# Mutations in a nanobody modelled against D,D-heptose 1,7-bisphosphate phosphatase

The starting design was a 118-residue nanobody directed at D,D-heptose 1,7-bisphosphate phosphatase from Nitrososphaerota. All structures and binding effects described here were computed, and none is an experimental finding. Residues are numbered sequentially along each chain, without an antibody numbering scheme.

Target sequence: MNKKKAIFLDRDGILNRNRDDYVKDISELEIFPNIENFIKKLQASGFLIIVVSNQSAINRGLTTHSNVDEIHASIQAYLNKFGANIDNFYYCPHTPAENCTCRKPKPGLLIKAIDDFSIDPLSSWMVGDRDSDVDAGESVGCKTIKIQENSCDFENILKTILS

Starting binder: EVQLVESGGGLVQPGGSLRLSCAASGYTSSIYGMGWYRQAPGKGREFVAAITRLGITIYADSVKGRFTISRDNSKNTVYLQMNSLRAEDTAVYYCAANVRGSPRSPYWGQGTQVTVSS

The predicted pose of the binder on its target:
């Protein structure tokens, strides 16, 4: 069975506006315009699309797993209206002090996704807005792109990946 | 620029073993992942195994338990120990490396032939 290629995406600052006080429910969610075209072009080129995010607001007591799941369902519903799709959302609810294995820059979520979808990491990319995204991606051998948070720099990302 | 040189291929009987080596040279401080791919005649190149800078290993299901990827801790050399070889493992084996900041990643070696035959 051939291994698949994937684009791993951070959520906050990449697909939706980052908030310093966290995106805690759908009322605080601001999906960026044009993510549907970005996702569709990557899918048309044969990439799985997988979101991998740190959501420590959960274990800080500021939100819940249910609220985060609802945010992810809302992003997916938005994308589905345009024929785009995310293959899965993975997230880490832990604070840094909990010393888990899944909070980026640790690779636990990427390792799980690679196993779940039979991904070839050397043919895959991690796209994020923080050094922790780059470090997580490189630790499993993925190519990486770091952009400025909230910049919506999708055309340059597409040029780099699809060139 | 990074150059990759594979060695260790050859002819072996079913059930036998081979050890492949991939030596990286050039601008090697920016390598963060290396791996092996293989290509049988008339087929596409398929993933075999990868090892990262942190020592994380990933294997294709078809080779788990039979192949082991490893790295010389002080060098930019990776190895693929291939045990319990089968006819279906016959292919050209290519080393690949992902290099930080390089849009041309992965870099590829020239390949080494592995033939498993009676």
């Amino acid at each position: 069975m051939n291994k698949k290629k994937a684009i791993f995406l951070d959520r906050d600052g990449i697909l939706n506006r980052n908030r310093d006080d966290y995106v805690k429910d759908i009322s605080e969610l601001e999906i960026f315009p044009n993510i549907e075209n970005f996702i569709k072009k990557l899918q048309a080129s044969g990439f799985l699309i997988i979101v991998v995010s740190n959501q420590s607001a959960i274990n800080r007591g500021l939100t819940t797993h249910s609220n985060v799941d609802e945010i992810h369902a809302s992003i997916q519903a938005y994308l589905n209206k345009f024929g785009a799709n995310i293959d899965n959302f993975y997230y880490c609810p832990h604070t840094p002090a909990e010393n888990c294995t899944c909070r980026k820059p640790k690779p636990g979520l990427l390792i799980k996704a690679i196993d779940d979808f039979s991904i070839d990491p050397l043919s895959s990319w991690m796209v994020g807005d923080r050094d922790s995204d780059v470090d997580a991606g490189e630790s499993v051998g993925c190519k990486t792109i770091k952009i400025q948070e909230n910049s919506c720099d999708f055309e340059n990302i597409l040029k780099t990946i699809l060139s | 620029e990074v150059q990759l040189v594979e060695s260790g291929g050859g002819l072996v009987q079913p059930g036998g073993s081979l050890r492949l080596s991939c030596a990286a040279s050039g601008y090697t401080s920016s390598i963060y992942g290396m791996g092996w791919y293989r290509q049988a005649p008339g087929k596409g190149r398929e993933f075999v195994a990868a090892i990262t800078r942190l020592g994380i290993t990933i294997y294709a299901d078809s080779v788990k338990g039979r192949f082991t990827i490893s790295r010389d801790n002080s060098k930019n050399t990776v190895y693929l120990q291939m045990n319990s070889l089968r006819a279906e493992d016959t292919a050209v084996y290519y080393c690949a490396a992902n290099v930080r900041g390089s849009p041309r990643s992965p870099y590829w070696g020239q390949g080494t032939q592995v033939t498993v035959s009676s």

The binder sat across helices and loops near the target's C-terminus. Its CDR2 covered target P107, I111, I114, P121, L122, S139 and V140, while framework Y37 and F47 lay around target D120. Binder Y32, T52 and N98 hydrogen-bonded to the target's backbone, and binder R53 and R100 formed salt bridges with target E138. Each step mutated the running best, initially this design, and was compared with it.

## Step 1: T52->K/N98->Q/R100->Q

Predicted binding after T52->K/N98->Q/R100->Q was much weaker. Binder T52 (CDR2) had hydrogen-bonded to the backbone of target S139, while in CDR3, N98 had bonded to the backbone of target L122 and G141, and R100 had paired with target E138. The variant could not be placed reliably, and no single mutation could be blamed.

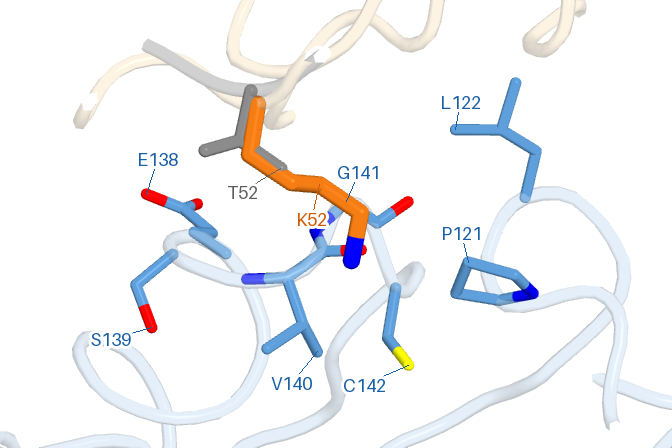
T52->K is overlaid on the earlier pose near target S139 and V140, with the old side chain gray, the new one orange and target residues blue. Only one of the repeated predictions is pictured each time, with dashes for its possible hydrogen bonds; the text goes by what most predictions agree on, which may be fewer bonds.

## Step 2: I56->V

For the I56->V variant, the interface was predicted to bind worse. In CDR2, isoleucine had rested on target P107 and I111. Valine, one carbon smaller, kept I111 and met S139 but lost P107, suggesting poorer coverage of this nonpolar helix surface.

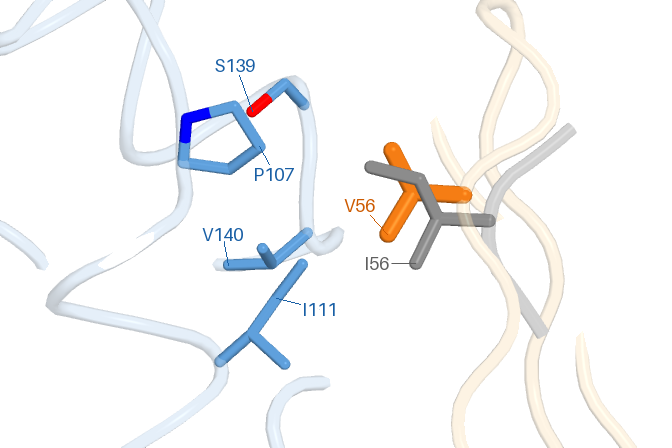
I56->V is shown with target P107, I111, S139 and V140.

## Step 3: N98->E

One change was made to the binder, N98->E, and the computed outcome was a large decline in binding. No dependable pose emerged. Asparagine's amide can both donate and accept hydrogen bonds, whereas glutamate is longer, charged and normally unable to donate, which probably suited the backbone of target L122 and G141 poorly.

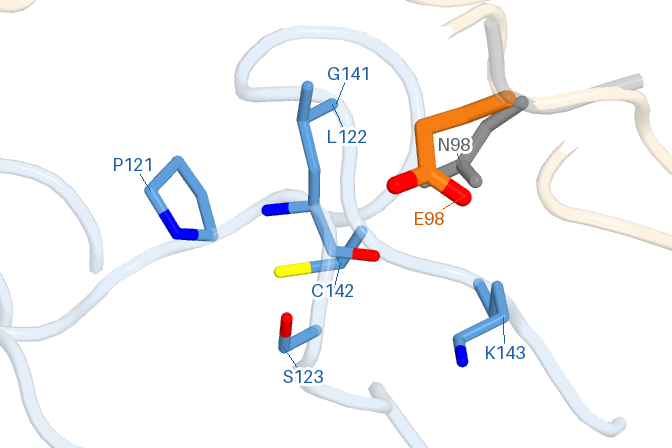
N98->E is overlaid on the earlier pose near target L122 and G141.

## Step 4: Y32->E

Binding after Y32->E was predicted to be far weaker. This CDR1 tyrosine had lain against target E138, G141 and C142 and hydrogen-bonded to the C142 backbone. Glutamate retained only the E138 contact, bringing like charges together. Repulsion and the loss of the ring probably both contributed.

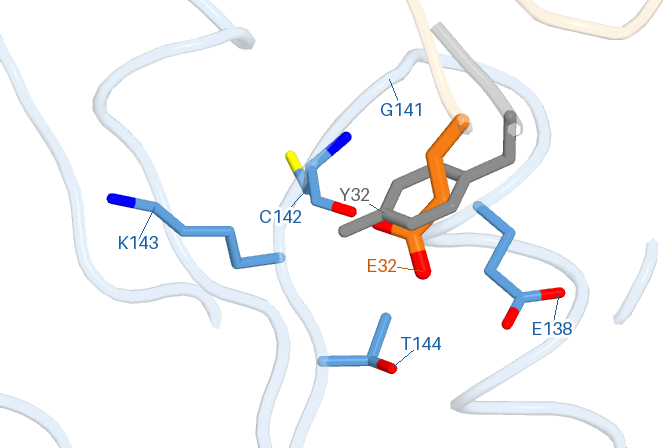
Y32->E is shown with target E138, G141 and C142.

## Step 5: Y32->N/G33->N/N98->Y

For the Y32->N/G33->N/N98->Y variant, the modelled interface bound much worse, and its placement was uncertain. The mutations removed the Y32 ring and enlarged binder positions 33 and 98, both of which had faced target L122 and G141. Crowding was plausible, but their effects could not be separated.

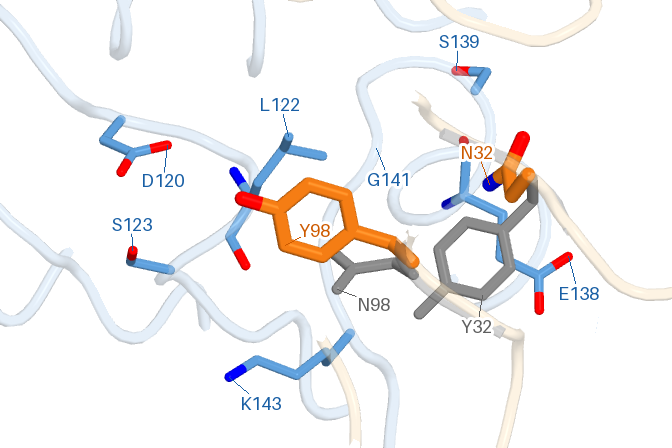
N98->Y and Y32->N are overlaid on the earlier pose near target L122, E138 and G141.

## Step 6: L54->V

The binder received L54->V in CDR2, and the predicted outcome was an improvement in binding. Leucine and the shorter valine both rested against target S139, so the contacts did not explain the gain. This variant became the running best.

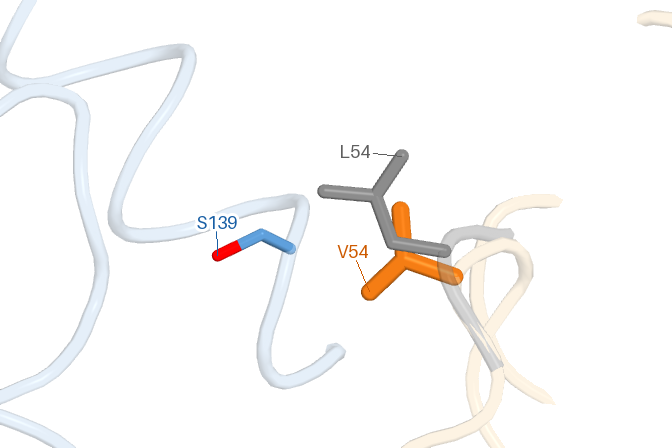
L54->V is shown beside target S139.

## Step 7: R53->T/I56->V/P106->L

Computed binding after R53->T/I56->V/P106->L was stronger, and all three mutations were carried forward. In the running best, binder R53 no longer held a steady target contact, and threonine made none either. Binder I56 had touched target I111, whereas V56 also met S139 and V140. In CDR3, P106 had only grazed target K143, but leucine settled against the nonpolar target L122. Binder Y37 also gained a hydrogen bond to target S123.

The broader packing may have helped, but no mutation could be credited alone, particularly as I56->V by itself had been unfavorable in the starting design.

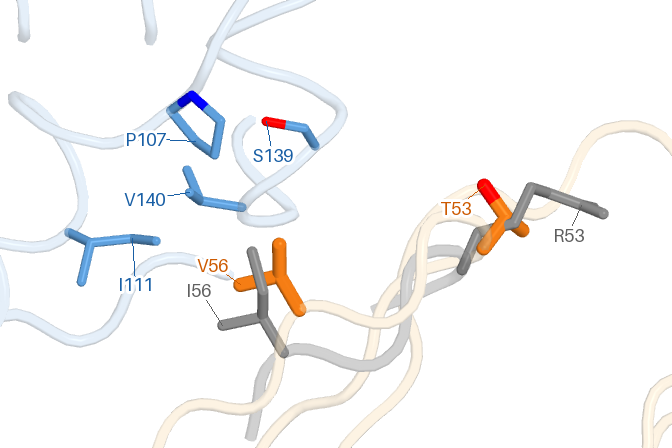
I56->V and R53->T are shown with target P107, I111, S139 and V140.

## Step 8: G33->K

For the G33->K variant, the interface was predicted to bind far worse. The CDR1 glycine had just brushed target L122, and with lysine no convincing pose was found. A long, charged side chain probably could not be accommodated so near the target surface.

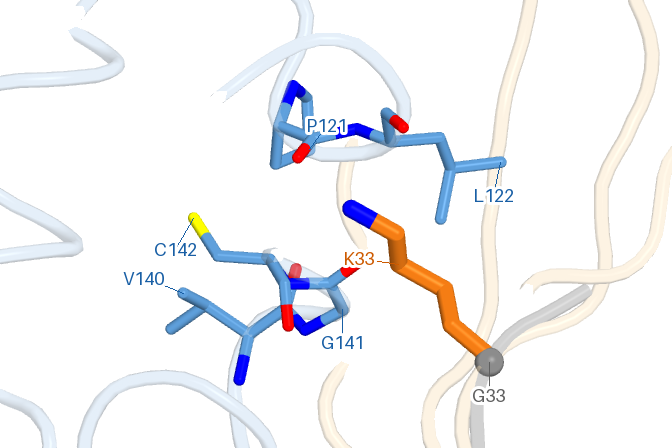
G33->K is overlaid on the earlier pose near target L122 and G141.

## Step 9: R100->Y

The mutation R100->Y was made in CDR3, and the modelled outcome was a decline in binding. Tyrosine still lay against target E138 but, being neutral, could not replace arginine's salt bridge, the likely cost. A hydrogen bond from binder Y32 to the backbone of target K143 also disappeared.

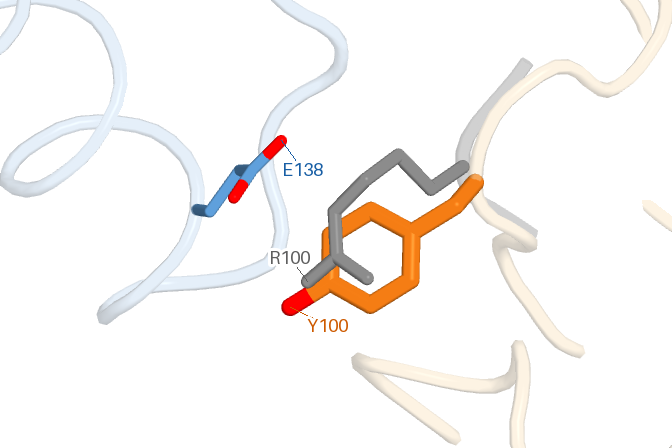
R100->Y is shown beside target E138.

## Step 10: G33->A

Predicted binding after G33->A was stronger, making this the running best. Where glycine had skimmed target L122, alanine packed against target G141, suggesting that a methyl group filled a small gap. The bond from binder Y32 to the target K143 backbone was lost here too, so it appeared dispensable.

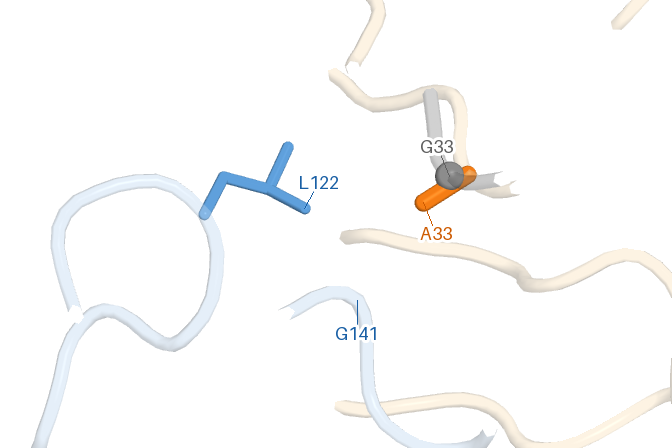
G33->A is shown with target L122 and G141.

## Step 11: N98->M

For the N98->M variant, the computed interface bound much worse. Methionine touched target L122 and K143 but lacked asparagine's hydrogen bonds to the L122 and G141 backbone. Binder A33 also lost target G141, and binder V56 lost target V140. Nonpolar contact seemed a poor substitute for a short amide.

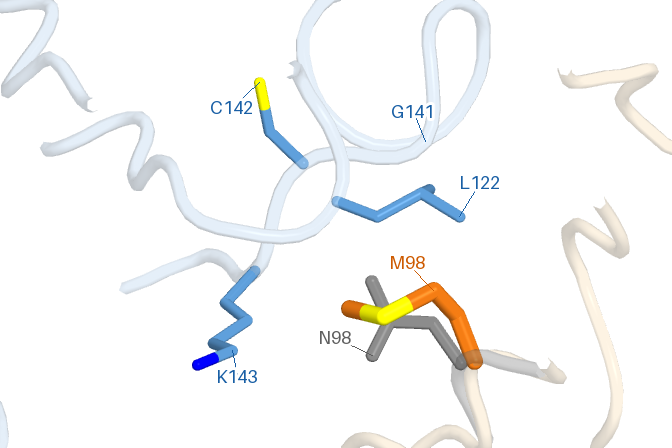
N98->M is shown with target L122, G141, C142 and K143.

## Step 12: L106->I

The binder was given L106->I, and the predicted outcome was essentially no change in binding. Both isomers leaned on target L122. Binder A33 and N98 gained packing against that residue, while binder A50 lost it and V56 lost target V140. These shifts may have cancelled out, and the running best kept leucine.

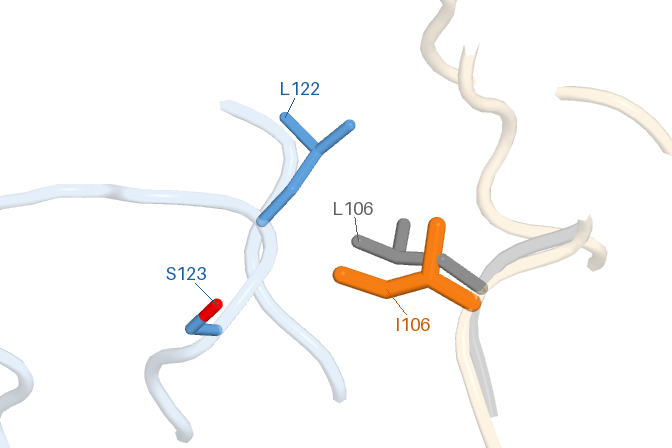
L106->I is shown with target L122 and S123.

## Step 13: I58->F/R104->H/L106->F

Modelled binding after I58->F/R104->H/L106->F was weaker. In CDR2, F58 added target I111 to isoleucine's contacts with I114, P121 and V140. In CDR3, H104 touched target K143 and hydrogen-bonded to T144, replacing the bond from the R104 backbone to K143, while F106 stayed on target L122.

Binder Y59 gained a backbone hydrogen bond to target K3, but binder V56 lost target S139 and V140. The larger rings may have disturbed neighboring packing, although no mutation was isolated.

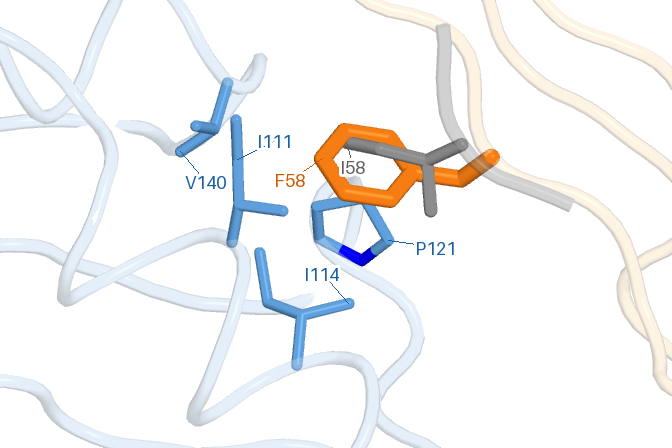
I58->F is shown with target I111, I114, P121 and V140.

## Step 14: A33->N

For the A33->N variant, the interface was predicted to bind far worse. The binder adopted a different pose, in which asparagine touched target A73 and hydrogen-bonded to its backbone, instead of meeting G141 as alanine had. As with lysine, the original site probably lacked room.

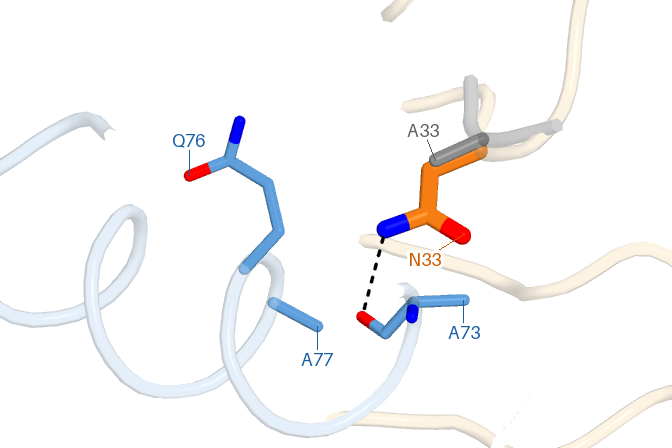
A33->N is shown near target A73, Q76 and A77, with the old binder overlaid on the new pose.

## Step 15: Y32->H/A33->L/T52->F

The binder received Y32->H/A33->L/T52->F, and the computed outcome was a large decline in binding, with no reliable pose. The mutations removed the hydroxyls of Y32 and T52, residues that had bonded to the backbone of target C142 and S139, and added bulk where A33 had met target G141. Any of these could have been responsible.

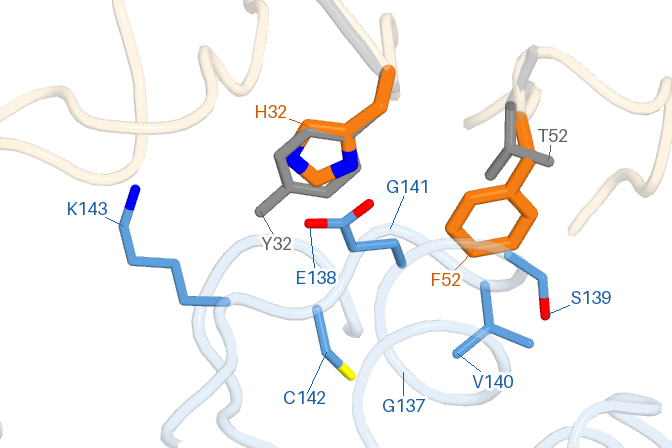
T52->F and Y32->H are overlaid on the earlier pose near target E138, S139, G141 and C142.

## The final design and what the target favors

The best design overall came from step 10 and carried G33->A/R53->T/L54->V/I56->V/P106->L. It was predicted to bind far better than the starting design, with a confidently modelled interface.

Final binder: EVQLVESGGGLVQPGGSLRLSCAASGYTSSIYAMGWYRQAPGKGREFVAAITTVGVTIYADSVKGRFTISRDNSKNTVYLQMNSLRAEDTAVYYCAANVRGSPRSLYWGQGTQVTVSS

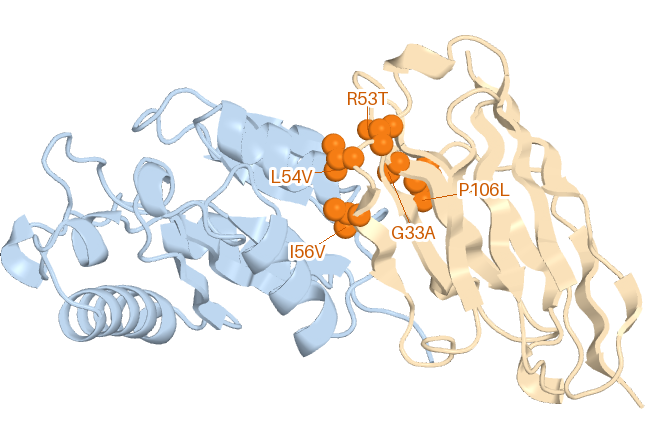
The final complex is shown with the target pale blue, the binder pale orange and side chains that differ from the start as orange spheres.

The predictions favored a close fit to the target's exposed backbone: a short amide at binder 98 for target L122 and G141, tyrosine at 32 for target C142, and a methyl group at 33 against target G141. Binder T52 bonded to target S139, though it was never mutated alone. Arginine was preferred to tyrosine at binder 100, opposite target E138.

Aliphatic residues at binder 56 and 58 covered target I111, I114, P121 and V140. Valine was favored over leucine at binder 54, and leucine or isoleucine served at 106 against target L122. Untested framework contacts completed the interface, with binder Y37 and F47 at target D120, binder D61 at target S118 and binder K64 at target D115.

The predictions argued against negative charge beside target E138, side chains larger than alanine at binder 33, and trading the backbone hydrogen bonds of binder N98 for charge or nonpolar bulk.